Target, a paired amphipathic helix repeat-containing protein from Arabidopsis: MEPTPDEIDVQMSLRHGGKTTSDALAYIWQVKDTFRDQRENYDMFRMLMFNFKAKRIDQSTLYARLKKLFKEHKNLIIGFNTFLPLGDKIILDGDVEASTSSTARDY

Starting nanobody (VHH): QVQLQESGGGLVQPGGSLRLSCAASGSISGARFLGWYRQPPGKQREWVATIVRDGSTVYADSVKGRFAISRDNAKNTVYLQMNDLKPEDTAVYYCNAFFGSGASWGQGTQVTVSS

Predicted complex (target, then binder):
Amino acid sequence: MEPTPDEIDVQMSLRHGGKTTSDALAYIWQVKDTFRDQRENYDMFRMLMFNFKAKRIDQSTLYARLKKLFKEHKNLIIGFNTFLPLGDKIILDGDVEASTSSTARDY
Amino acid sequence: QVQLQESGGGLVQPGGSLRLSCAASGSISGARFLGWYRQPPGKQREWVATIVRDGSTVYADSVKGRFAISRDNAKNTVYLQMNDLKPEDTAVYYCNAFFGSGASWGQGTQVTVSS
């Protein structure tokens, strides 16, 4: 079952408090427009948000997957961060991406 | 639906500067995301810069340090200051806005960087 905009909006609102349905819809439109010609990437975004809401993946996994999915679309990372509490922001750093993908996590 | 119109494009030499303006037919204060995209000759449209309603800005790596996006809500206008222009910056530049109700796109303005 595919997540709806309302389900995504509720999850995002809870995480940042005070954000409106309109704010979340504007972000979802931006993601959809960005992946207009890459539908599989938009479908992946929806599946990640649904699995996070369903507690099938945790926050750390969600952020790592979104950072990878949006690697060439930093505007989507900054937009997603606007829904997150201050301490939970996804870090925009090219060096971090390279380090994370090489050896930092495999001990 | 808010309508957007770009201006300020033109022919400029390498190393030169241009300031693009994007005038909106209505209020942009409610837009969550305002941005600039460009389409180089024979290539797909690519993202350039975004300014969020909270004032945060983010840039594509290819323009970081050379371009600056800003907004003036009172004038319903978005700007792109482009400095140290290079031939690879040649493109049609589009502004856009994302609202909860949908997206708005401008018609585009041509920027050509050539000696």

The site was largely helical, with the target's A26, W29 and I78 among polar residues such as Q30, D33, K74 and N75, flanked by loops. Every structure and outcome here was predicted by a model, and none was measured. Numbering runs sequentially along each chain rather than by an antibody scheme.

The first design put F98Q into CDR3. The starting nanobody had no reliable pose, so the partners of F98 were unknown. The mutant was predicted to bind more weakly. It could not be placed reliably either, leaving the loss unexplained.

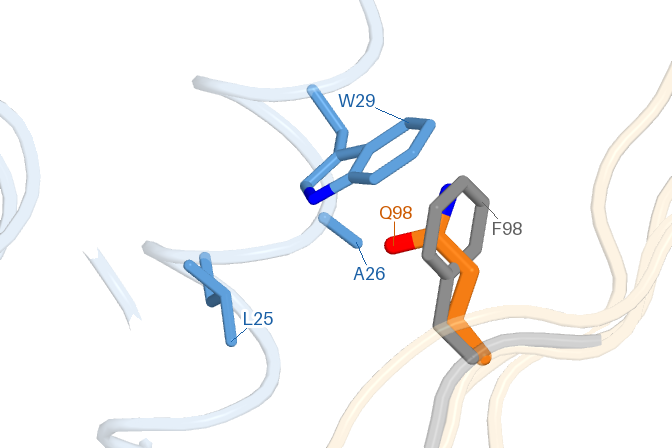
F98Q near target L25, A26 and W29, with the old binder laid onto the new pose, the old side chain gray, the new one orange and target residues blue. Only one of the repeated predictions is pictured each time, with dashes for its possible hydrogen bonds; some don't hold up in repeat predictions, and the text doesn't count them.

G102M replaced a CDR3 glycine whose contacts were likewise unknown. It was expected to reduce affinity. The pose stayed uncertain and offered no explanation.

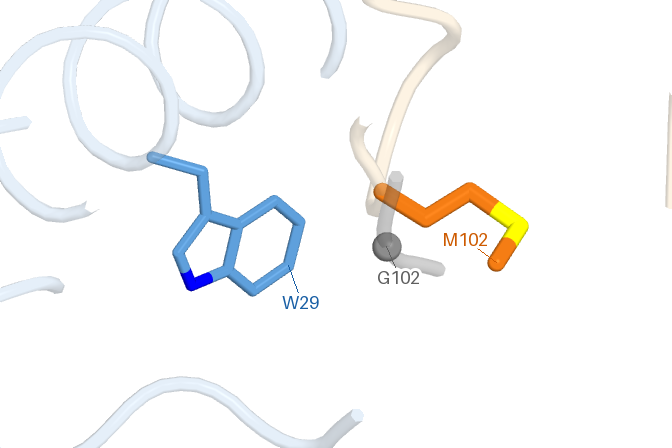
G102M beside target W29.

In CDR2, S56P changed another residue with no assignable partners. This design was predicted to bind more tightly and became the running best. A defined pose emerged, with P56 just grazing target I78. So light a contact suggests that proline helped mainly by restricting the loop's shape.

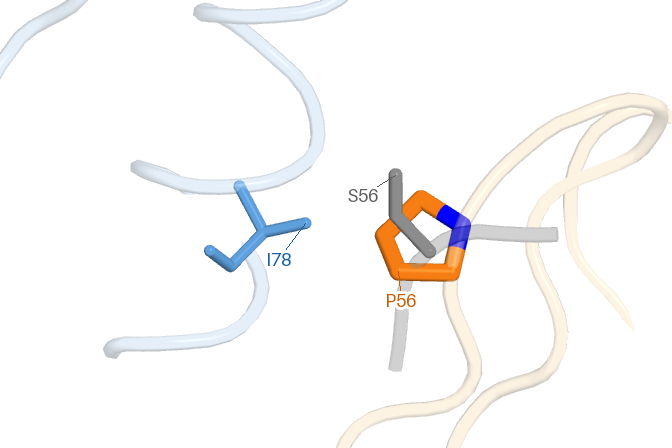
S56P beside target I78.

G100V altered a CDR3 glycine whose backbone hydrogen-bonded to target W29. It was predicted to destabilize the complex greatly. The pose became uncertain, perhaps because this close backbone approach left no room for a branched side chain.

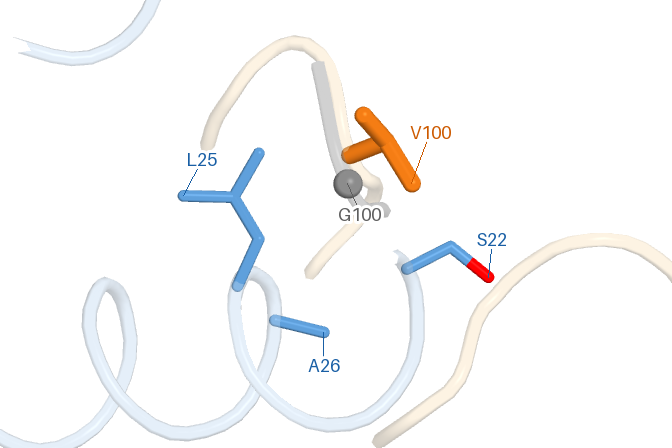
G100V near target S22, L25 and A26.

Next came T50I in CDR2, where threonine lightly touched target Q30 and N75. Predicted binding was far weaker, and no reliable pose remained. A larger, wholly nonpolar side chain may have fitted poorly beside those two amides.

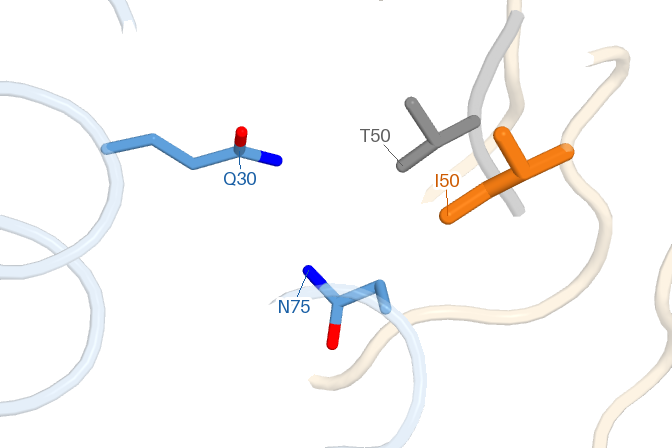
T50I with target Q30 and N75.

F33Q replaced a CDR1 ring that lay against target A26, Y27, Q30 and G79. The mutation was expected to enhance affinity, making S56P/F33Q the running best. In a shifted pose, Q33 hydrogen-bonded to target Q30 and to both the side chain and backbone of N75. Binder R32 and Q44 gained hydrogen bonds to target Q30 and Q38, respectively. R32 also left target D23 and T82 and escaped the like charge of K19. An amide can both donate and accept hydrogen bonds, which probably suited this polar patch.

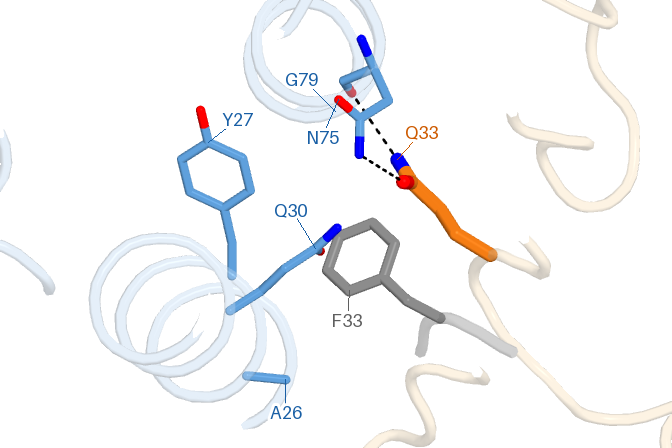
F33Q among target A26, Y27, Q30, N75 and G79.

F98Y added a hydroxyl to the CDR3 ring that now rested on target Q30 and D33. The design was predicted to bind much more weakly. Y98 kept both partners, reached target W29 and hydrogen-bonded to D33, but the pose moved. Hydrogen bonds from binder R32, Q33 and Q44 to target Q30, N75 and Q38, respectively, were lost, which likely outweighed the gains, including an R32 salt bridge to target D23.

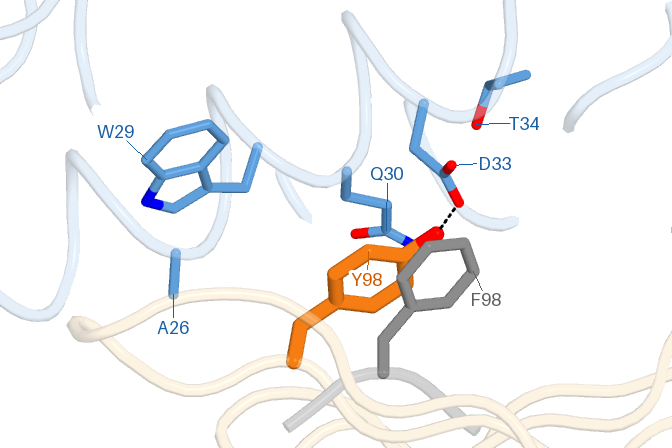
F98Y with target A26, W29, Q30, D33 and T34.

A103F enlarged a CDR3 alanine that only brushed target D33. Affinity was expected to fall. F103 settled against target W29 and D33, while binder F98 lost D33 and R32 traded target A26 and Q30 for a salt bridge to D23. The new ring may have competed with F98 for the same surface.

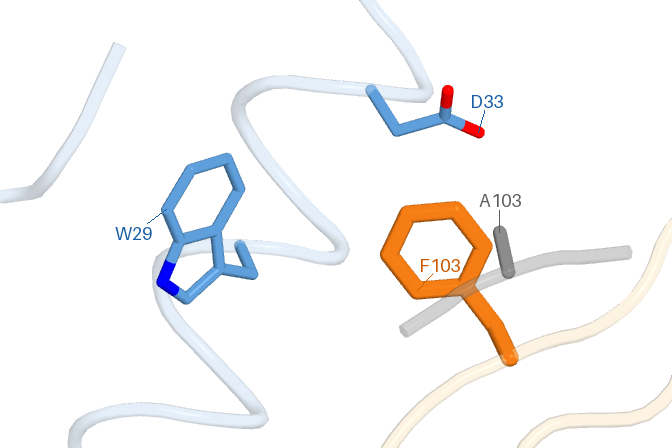
A103F beside target W29 and D33.

Q33L exchanged the CDR1 amide that bonded to target Q30 and N75 for a hydrocarbon of similar size. It was predicted to destabilize the complex severely, and the binder could no longer be placed with confidence. Leucine's side chain cannot hydrogen-bond, which supports polarity as the reason glutamine had outdone phenylalanine.

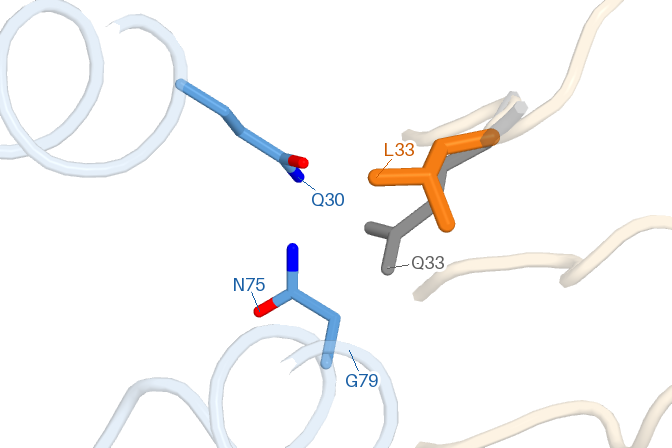
Q33L laid onto the earlier design's pose, near target Q30, N75 and G79.

With F98I, a branched aliphatic group replaced the ring lying on target Q30 and D33. Much weaker binding was predicted. I98 retained only Q30, and the shifted pose cost binder R32 its bond to target Q30 and Q44 its hold on target Q38. Isoleucine probably could not span the surface the ring had covered.

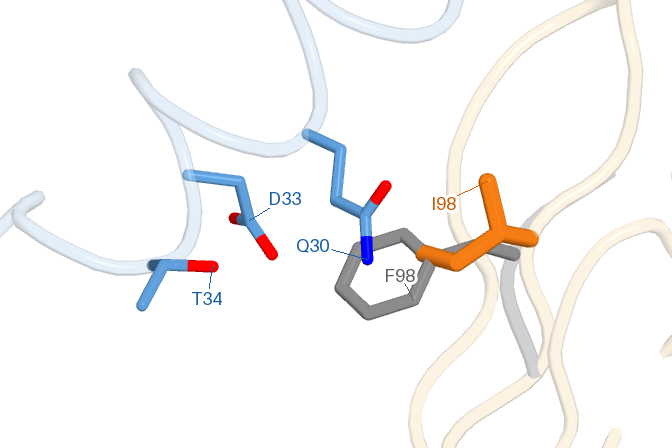
F98I near target Q30, D33 and T34.

Y59W changed a CDR2 residue in marginal contact with target K74. Predicted affinity was essentially unchanged, so the running best stayed. W59 leaned on target E97, and binder K64 gained a salt bridge to target D95. These peripheral contacts may have been too exposed to add much.

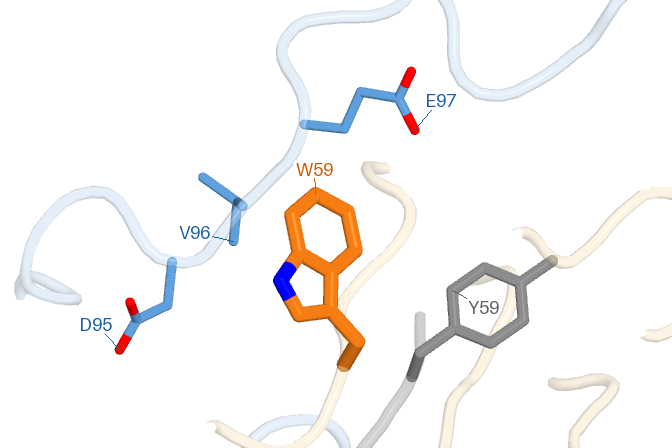
Y59W near target D95, V96 and E97.

R32Q removed the charge from a CDR1 residue that lay against target A26 and hydrogen-bonded to Q30. The design was predicted to bind more weakly. Q32 contacted target D23 and A26 in a shifted pose. Binder R45 and R53 gained salt bridges, but these apparently did not repay the hydrogen bonds lost from Q33 to target N75 and from Q44 to target Q38.

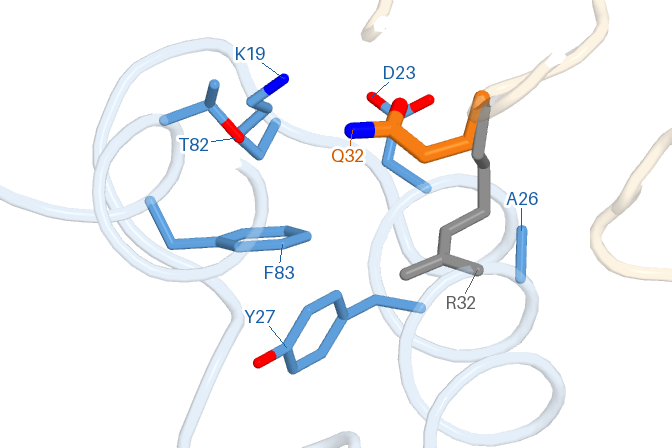
R32Q, with the old binder laid onto the new pose, near target K19, D23, A26, Y27, T82 and F83.

F98L kept a hydrophobic side chain at the position facing target Q30 and D33. It was expected to reduce affinity sharply. No dependable pose remained, suggesting that hydrophobicity alone could not replace the flat ring.

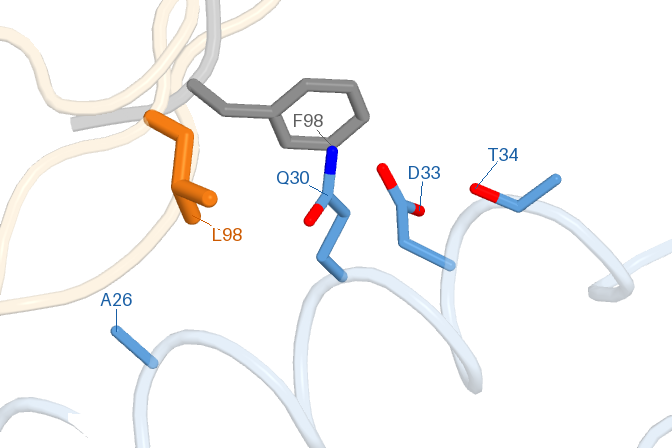
F98L with target A26, Q30, D33 and T34.

F98T put a small polar residue at that same contact with target Q30 and D33. The complex was predicted to be far less stable, and its geometry was uncertain. Threonine may have been too short to supply the packing.

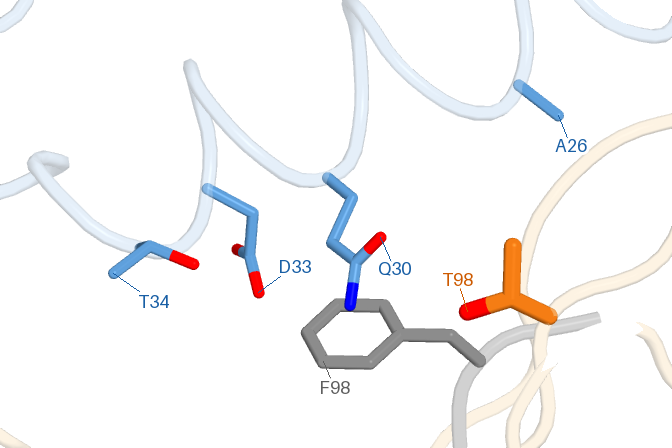
F98T with target A26, Q30, D33 and T34.

R32Y swapped the arginine touching target A26 and Q30 for an aromatic residue. Weaker binding was predicted. Y32 nestled against target D23, A26, Y27 and F83 and hydrogen-bonded to T82 and the G79 backbone. As with R32Q, however, the pose moved and the bonds from binder Q33 to target N75 and from Q44 to target Q38 disappeared. A good local fit seemingly came at the expense of the wider interface.

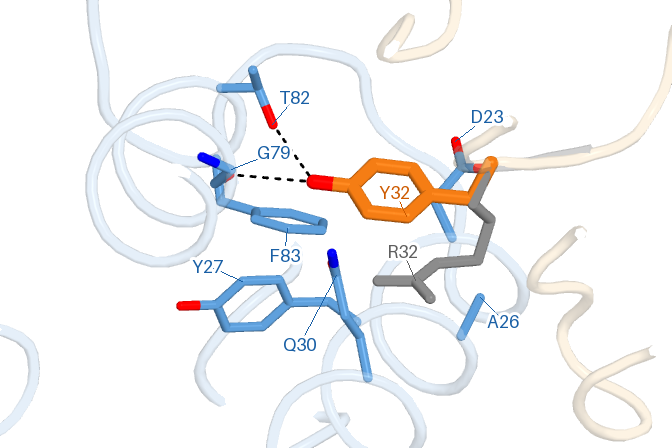
R32Y, with the old binder laid onto the new pose, near target D23, A26, Y27, Q30, G79, T82 and F83.

A103T modestly enlarged the alanine grazing target D33. It was predicted to bind about as tightly as the running best and was not kept. T103 took over packing against D33 from binder F98, and R32 switched to target D23. A103F had caused similar rearrangements, so its poorer result may have reflected bulk more than those exchanges.

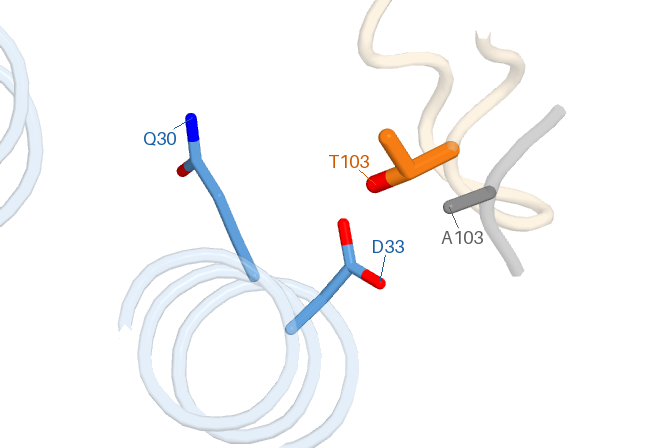
A103T beside target Q30 and D33.

G100V was then made on S56P/F33Q, where the glycine only skimmed target A26. It was predicted to stabilize the complex and joined the running best. V100 packed against target S22. The same mutation had been strongly unfavorable before F33Q, when the glycine backbone bonded to target W29, so the intervening shift in pose probably made room for valine.

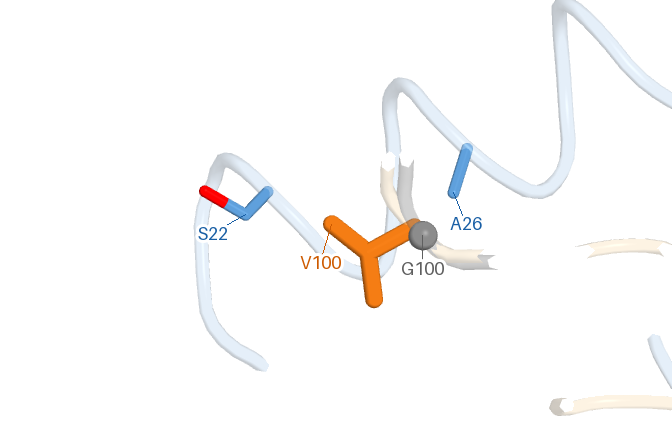
G100V near target S22 and A26.

F98D introduced a carboxylate where the ring met target Q30 and D33. This design was predicted to bind far more weakly and had no trustworthy pose. Lost packing was a likely cause, possibly compounded by repulsion from target D33.

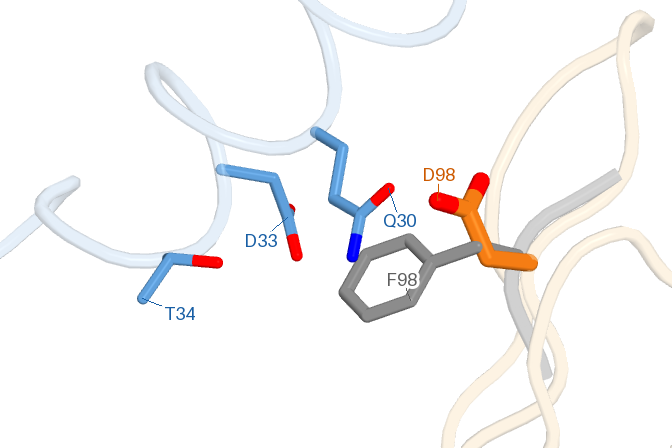
F98D laid onto the earlier design's pose, near target Q30, D33 and T34.

The best design overall was S56P/F33Q/G100V, predicted to bind far more tightly than the start, with moderate confidence in its modelled interface.

Final sequence: QVQLQESGGGLVQPGGSLRLSCAASGSISGARQLGWYRQPPGKQREWVATIVRDGPTVYADSVKGRFAISRDNAKNTVYLQMNDLKPEDTAVYYCNAFFVSGASWGQGTQVTVSS

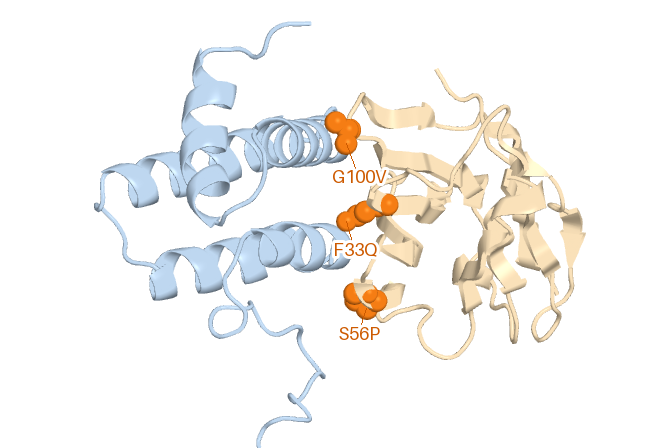
The whole final complex, with the target pale blue, the binder pale orange and side chains that differ from the start as orange spheres.

For this target, the predictions favored a polar center surrounded by closely fitted packing. In CDR1, that meant glutamine at 33 bonding to target Q30 and N75, and arginine at 32 reaching target A26 and Q30. In CDR3, it meant phenylalanine at 98 against target Q30 and D33 and, once Q33 was present, valine at 100 against target S22. In CDR2, V52, P56 and V58 covered target I78, while the small, polar T50 lay against N75. The framework contributed too: Y37 hydrogen-bonded to target N75, Q44 to Q38 and W105 to D33, while W47 lay across target H73 to N75 and D61 formed a salt bridge with K74.

The predictions disfavored every replacement tried for binder F98 and R32, hydrophobic residues at 33, isoleucine at 50 and a bulky ring at 103. They also weighed against gaining local contacts by shifting the binder away from its hydrogen bonds to target N75 and Q38.